Interviewer: The target is NHP2-like protein 1, with this sequence: MTEADVNPKAYPLADAQLTKTLLDLVQQSCNYKQLRKGANEATKTLNRGISEFIVMAADAEPLEIILHLPLLCEDKNVPYVFVRSKQALGRACGVSRPVIACSVTIKEGSQLKPQIQSVQQSIERLLV

The starting binder is a nanobody, numbered sequentially along its chain: EVQLVESGGGLVQPGGSLRLSCAASGFRFVFAAMSWVRQAPGKGLEWVADIHIGRGETYYVDSVKGRFTISRDNAKKSLYLQMNSLRAEDTAVYYCARSSLGFFEPREIIHRGQGTLVTVSS

This is the structural model for those sequences.
Amino acid sequence: MTEADVNPKAYPLADAQLTKTLLDLVQQSCNYKQLRKGANEATKTLNRGISEFIVMAADAEPLEIILHLPLLCEDKNVPYVFVRSKQALGRACGVSRPVIACSVTIKEGSQLKPQIQSVQQSIERLLV
Amino acid sequence: EVQLVESGGGLVQPGGSLRLSCAASGFRFVFAAMSWVRQAPGKGLEWVADIHIGRGETYYVDSVKGRFTISRDNAKKSLYLQMNSLRAEDTAVYYCARSSLGFFEPREIIHRGQGTLVTVSS
Repeated sequence: MTEADVNPKAYPLADAQLTKTLLDLVQQSCNYKQLRKGANEATKTLNRGISEFIVMAADAEPLEIILHLPLLCEDKNVPYVFVRSKQALGRACGVSRPVIACSVTIKEGSQLKPQIQSVQQSIERLLV
Repeated sequence: EVQLVESGGGLVQPGGSLRLSCAASGFRFVFAAMSWVRQAPGKGLEWVADIHIGRGETYYVDSVKGRFTISRDNAKKSLYLQMNSLRAEDTAVYYCARSSLGFFEPREIIHRGQGTLVTVSS
């Protein structure tokens, strides 16, 4: 993504600081077994009501393959956000391939709950 | 506890205007698709207007297109319906609602308020 020509449908888009926080939390979520990787896995967590929030990549090609996720998140009242790079998201997910969507999942008693709640608030502020 | 509180209803003459407001709390308002739903006397519920969070896309039932405008203020967690060129057939109780979009499931009201009465009469 160059020249700030990110597809306008990739909304809301995290800034650089929030992206760093998101990717760090995605990595920690993976380590705590609170992460599902891939657009199909993300869809399943939303339908099952076990998603804390969804991260998508704005450079998915074509972007349309993940655009059902914002609609589903709205129905399920789950925060969602785009980061610029599927490569960076893949690295945060602990895989050597691009990841275009992932879901941080609900885990009762999770040590990550405060960080998850903070990120949910930061995502919400993008829409104010 | 989810709360949706409507206001702004009243008696208005045909051709007049009203602005309905809804204050929301108890859910992630900024991440919810919101709707105005109305019930005319002796009739069922009718979905009047919807507004999405993503791209801010709106939908209107044909009978109100061009006359009604749905809008939201995410900072105030408020939903609005500007109603212009009102007609007698617009007389109804208007409900602020969080609704499913009907894309993945049959359309349904997830939460709604108590409603505000709009009467359009000479």

Designer: The structures and binding effects here are model predictions, so experiments might show something different.

Interviewer: Does F31H, in the binder's CDR1, leave the target bound more firmly than the starting design does?

Designer: No, far less firmly, by prediction. Phe31 rests against target Pro79, Tyr80, Ile123, Glu124 and Leu127, whereas the histidine variant cannot be placed reliably. A smaller, more polar ring probably suits this largely hydrophobic patch poorly.

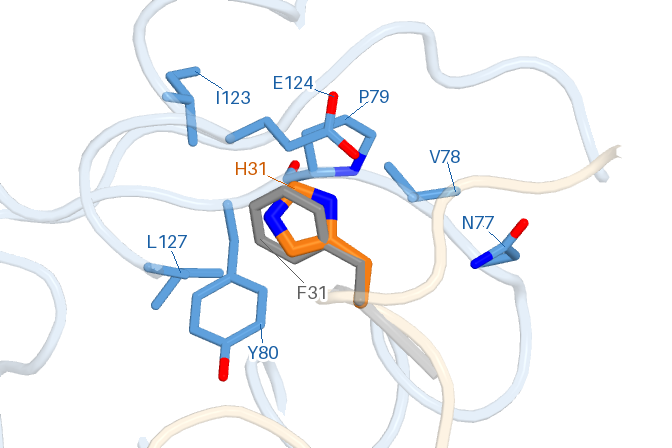
F31H laid onto the earlier design's pose, with the old side chain gray, the new one orange and target residues, including Pro79, Tyr80 and Leu127, blue. Throughout, dashed lines are the polar contacts of just the one model drawn; some don't hold up in repeat predictions, and the text doesn't count them.

Interviewer: Would R28K, also in CDR1, make a stronger or a weaker candidate?

Designer: Much weaker, the model suggests, with no dependable binding position. Arg28 lies against target Asn77 and Pro79, hydrogen bonding to Gln120 and, through its backbone, to Asn77. Lysine keeps the charge, so arginine's reach and flat, hydrogen-bonding tip may be what matters.

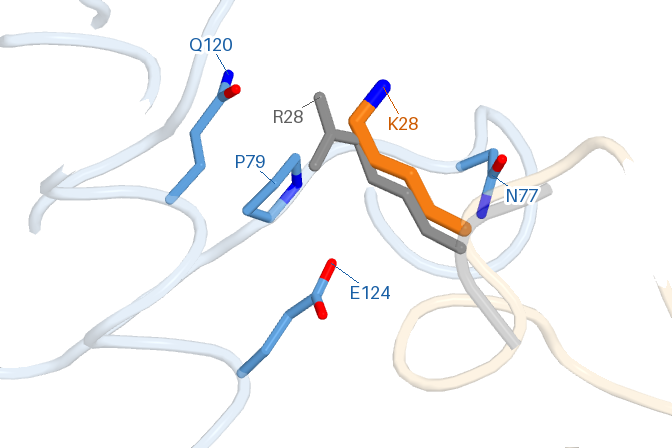
R28K beside target Asn77, Pro79, Gln120 and Glu124.

Interviewer: Does F31K enhance binding?

Designer: No, it sharply reduces predicted binding and leaves the binder's placement uncertain. Putting a flexible, charged chain where the aromatic ring meets hydrophobic target residues is likely costly.

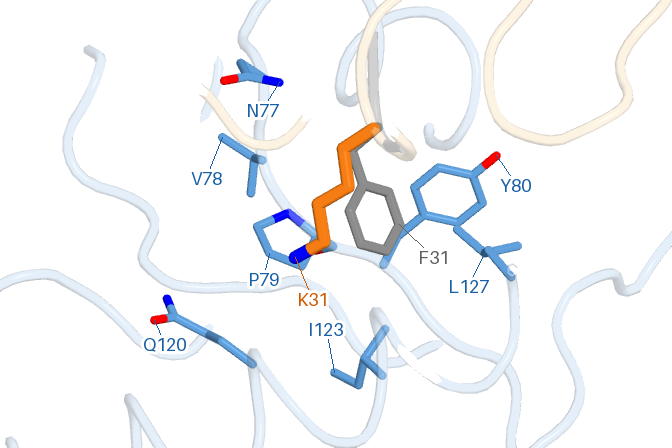
F31K laid onto the earlier design's pose, near target Pro79, Tyr80 and Ile123.

Interviewer: I'm curious whether G54R, in CDR2, holds the target more firmly.

Designer: Yes, more firmly in the prediction, and it becomes the baseline. Gly54 only grazes target Tyr11 and Glu74, while Arg54 hydrogen bonds to the backbone of target Lys9. The long side chain seems to engage a loop that glycine can hardly reach.

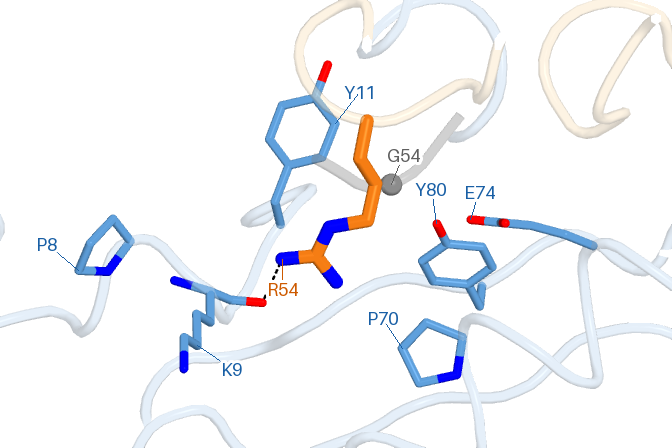
G54R with target Lys9, Tyr11 and Glu74.

Interviewer: Would the CDR1 variant V30A be stronger or weaker?

Designer: Neither; it is predicted to be about equivalent, so Val30 stays. Valine sits against Glu124 and Leu127 on a target helix, and alanine just brushes Leu127. Binder Arg54 loses its bond to target Lys9, but binder Arg55 now touches target Val128 and hydrogen bonds to its backbone, perhaps compensating.

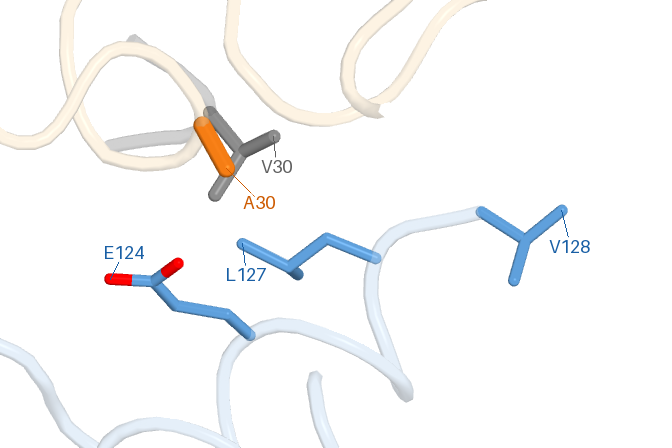
V30A with target Glu124, Leu127 and Val128.

Interviewer: Does V30T improve binding?

Designer: No, modelled binding falls. Threonine keeps contact with target Leu127 but loses Glu124. Alanine loses that too without harm, so the cost may come from placing a hydroxyl beside the hydrophobic leucine.

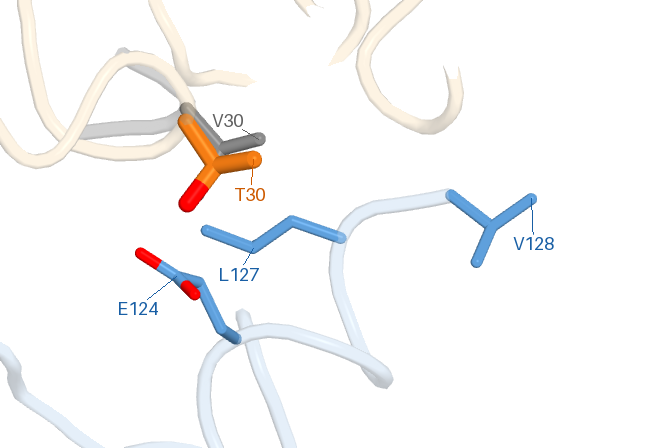
V30T with target Glu124, Leu127 and Val128.

Interviewer: Is the target held more firmly with V30F?

Designer: No, far less firmly, the model indicates. Phenylalanine keeps target Glu124 and Leu127 and adds Val128, while binder Phe31 gains a backbone hydrogen bond to target Asn77. These contacts don't explain the drop, though the ring may be too bulky here.

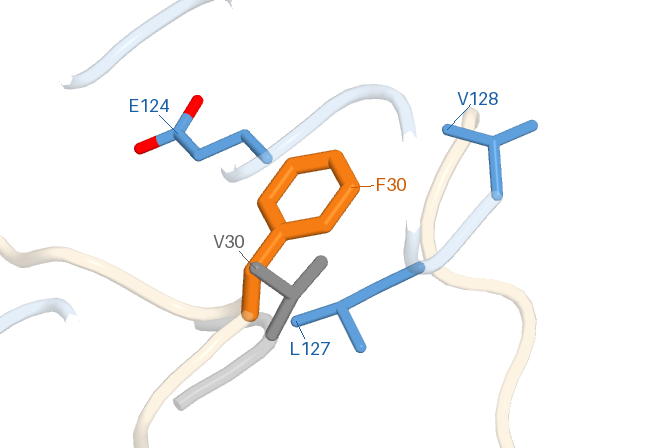
V30F with target Glu124, Leu127 and Val128.

Interviewer: Would R55M, in CDR2, be a stronger or a weaker candidate?

Designer: Neither; predicted binding is about the same, and the baseline stands. Arg55 only skims target Pro8 and Tyr11, and methionine finds no lasting contact, so there seems little to lose.

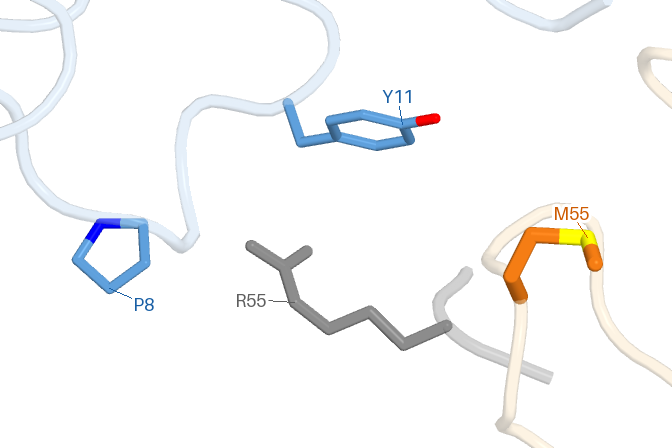
R55M near target Pro8 and Tyr11.

Interviewer: Does the F31V replacement enhance binding?

Designer: No, it greatly reduces computed binding. Valine meets target Asn77 and Val78 instead of the ring's hydrophobic patch, probably being too short to fill it. Elsewhere, binder Ile53 and Phe103 gain contacts, but binder Arg98 loses its bond to the target's Glu74 backbone, and binder Leu101 leaves target Leu71.

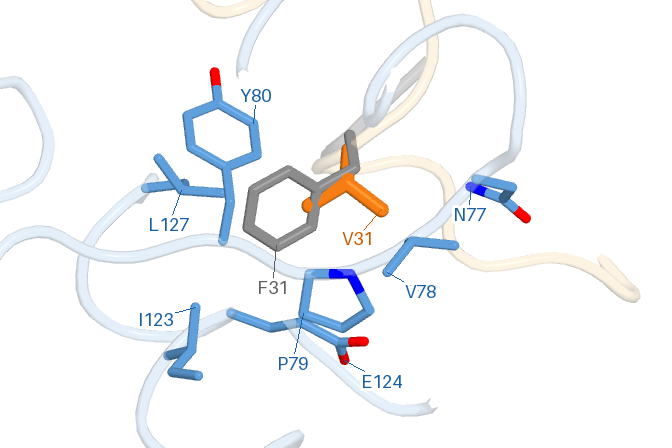
F31V with target Asn77, Val78, Pro79, Tyr80 and Leu127.

Interviewer: Does V30K give a firmer hold than the baseline?

Designer: No, a looser one is predicted. Lysine lies along target Glu124 and Leu127 and hydrogen bonds to their backbones, but the binder's framework Asn74 loses its own bond to Leu127. That exchange may not repay the cost of partly burying a charge.

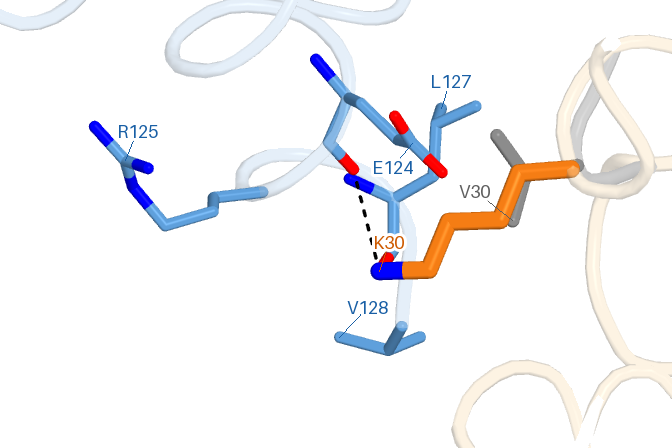
V30K with target Glu124, Arg125 and Leu127.

Interviewer: With Arg54 now in the binder, would R28K be stronger or weaker?

Designer: Much weaker, according to the model. Lysine keeps the contacts with target Asn77 and Pro79 but lacks arginine's hydrogen bond to Gln120 and its salt bridge with Glu124. Binder Arg54 also loses its bond to target Lys9. Charge alone appears insufficient.

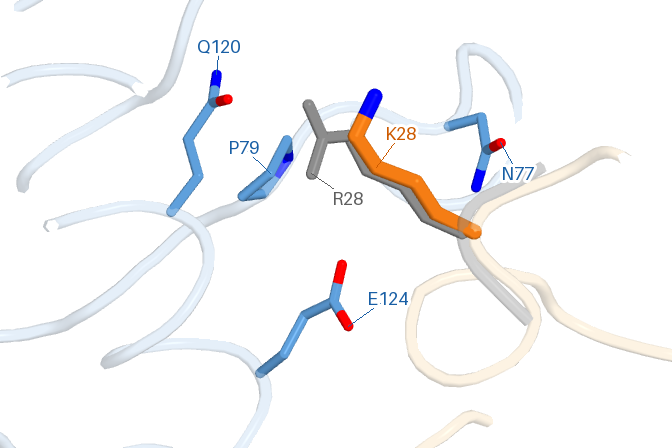
R28K with target Asn77, Pro79, Gln120 and Glu124.

Interviewer: Does H52W, in CDR2, enhance binding?

Designer: No, predicted binding drops steeply. His52 makes only glancing contact with target Glu74, and the tryptophan variant has no trustworthy placement. The larger ring might crowd the interface or distort the loop, but the contacts cannot say.

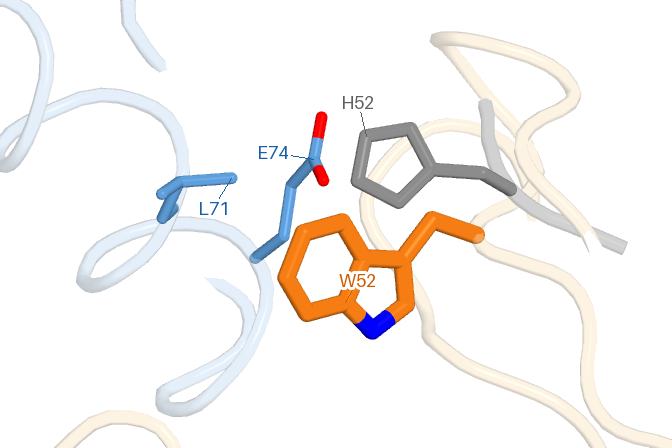
H52W near target Leu71 and Glu74.

Interviewer: I'd like to know whether I53V+R55G, both in CDR2, binds more firmly.

Designer: Yes, more firmly as modelled, and both replacements join the baseline. Ile53 touches target Glu74 and Tyr80, whereas Val53 touches Glu74 and Leu127. Gly55 gives up arginine's faint contacts. In CDR3, Ser100 gains a hydrogen bond to target Asp75, while Leu101 loses target Leu71 and Asp75, and Phe104 loses target Leu72. Smaller residues may let the loops settle differently, but neither replacement can be credited alone.

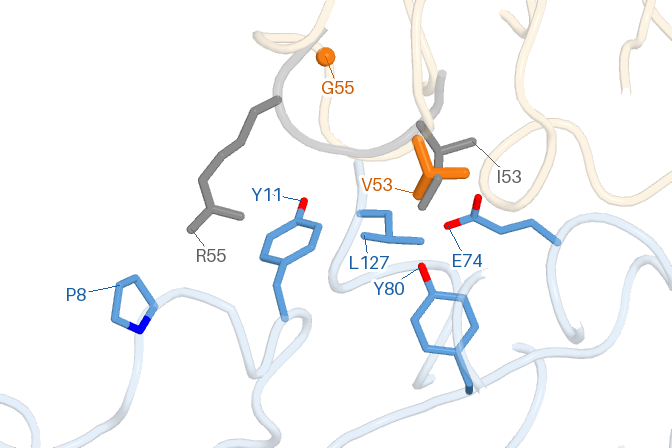
I53V+R55G with target Pro8, Tyr11, Glu74, Tyr80 and Leu127.

Interviewer: Would R28T make a stronger or a weaker candidate?

Designer: Far weaker, by prediction. Threonine keeps the backbone hydrogen bond to target Asn77 and touches Glu124, but loses the salt bridge, the Gln120 bond and the packing against Asn77 and Pro79. Binder Phe104 regains target Leu72, while binder Ser100 loses its bond to target Asp75. A short, neutral side chain presumably cannot span the target's loop and helix.

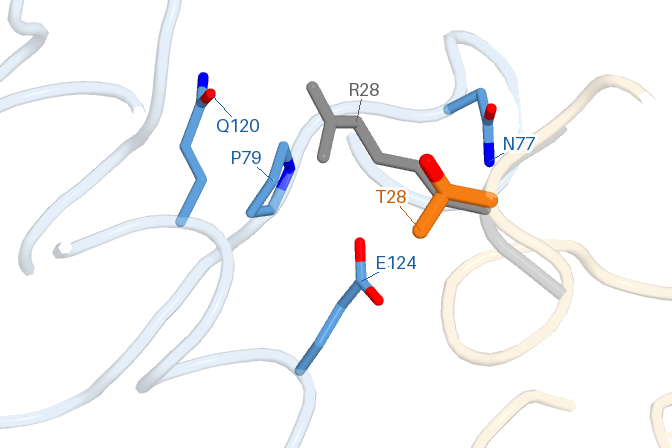
R28T with target Asn77, Pro79, Gln120 and Glu124.

Interviewer: Does F31A+R54I enhance binding?

Designer: No, expected binding is much reduced, and no reliable arrangement emerges. The binder gives up both the Phe31 ring and Arg54, which in this baseline leans on target Tyr11. Earlier variants make the missing ring a likely cause, though the effects aren't separated.

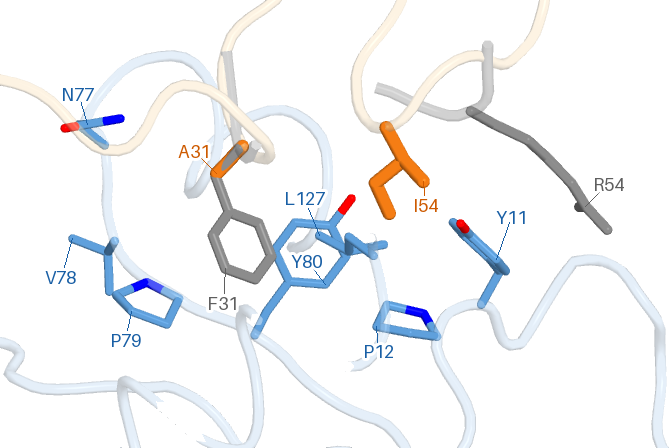
F31A+R54I laid onto the earlier design's pose, near target Tyr11, Pro79, Tyr80 and Leu127.

Interviewer: Does S100H, in CDR3, leave the target more firmly bound?

Designer: No, less firmly in the prediction. Histidine keeps serine's hydrogen bond to target Asp75 and adds packing there. Binder Phe104 gains target Leu71 and Leu72, and binder Glu105 forms a salt bridge with target Lys76. However, binder Arg54 leaves target Tyr11 and binder Arg98 loses its bond to target Glu74, which may outweigh those gains.

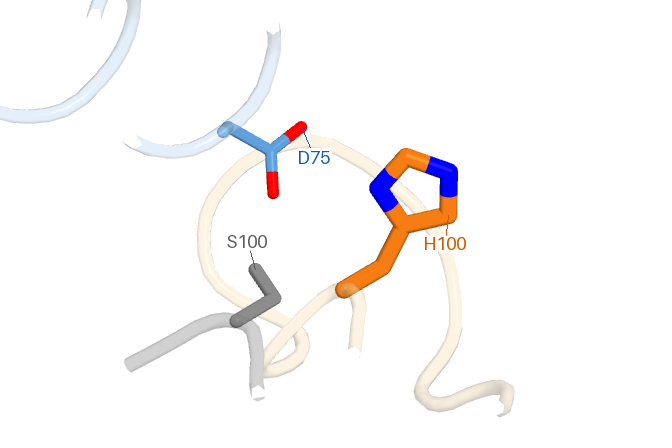
S100H beside target Asp75.

Interviewer: Would G55P, in CDR2, be stronger or weaker?

Designer: Stronger, the model suggests, so it is kept. Glycine has no stable contact, whereas proline rests against target Tyr11, although binder Arg28 loses its packing against target Glu124. Proline pairs well with aromatic rings and may also stiffen the loop.

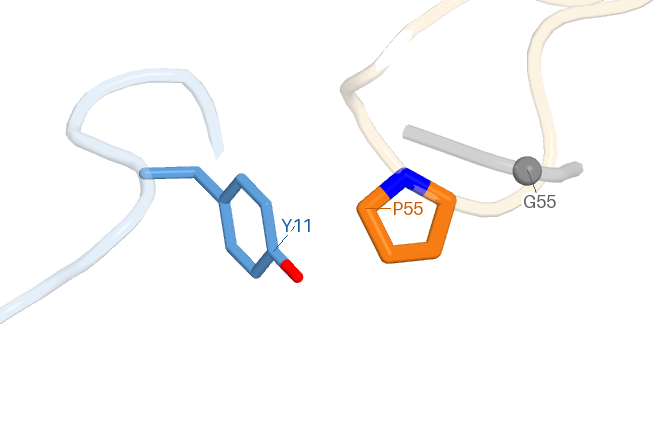
G55P beside target Tyr11.

Interviewer: Which design is best overall?

Designer: The one carrying I53V+G54R+R55P, which is predicted to bind far better than the start, with a confidently modelled interface: EVQLVESGGGLVQPGGSLRLSCAASGFRFVFAAMSWVRQAPGKGLEWVADIHVRPGETYYVDSVKGRFTISRDNAKKSLYLQMNSLRAEDTAVYYCARSSLGFFEPREIIHRGQGTLVTVSS

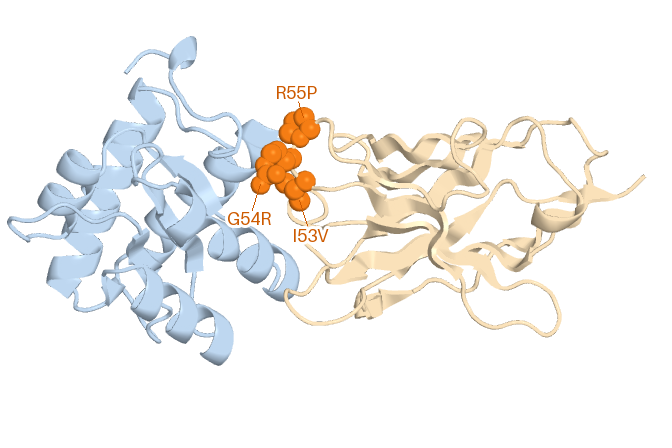
The whole final complex, with the target pale blue, the binder pale orange and the side chains that differ from the start as orange spheres.

Interviewer: What does this target want from a binder?

Designer: In CDR1, the predictions favor phenylalanine at 31 for the target's hydrophobic patch around Pro79, Tyr80, Ile123 and Leu127, and arginine at 28 to link target Asn77 and Glu124. Position 30 does best small and nonpolar, as valine or alanine.

In CDR2, they favor Val53 against target Glu74, with Arg54 and Pro55 against the target loop bearing Tyr11. Framework Asn74 bonds to the target's Leu127 backbone. In CDR3, Arg98 and Ser100 supply hydrogen bonds around target Glu74 and Asp75, and Phe103 covers target His68 and Leu71, though no variant tests binder positions 74, 98 or 103.

The predictions argue against replacing binder Arg28 or Phe31, against polar or bulky residues at 30, and against tryptophan at 52 or histidine at 100. Added contacts alone do not ensure better predicted binding.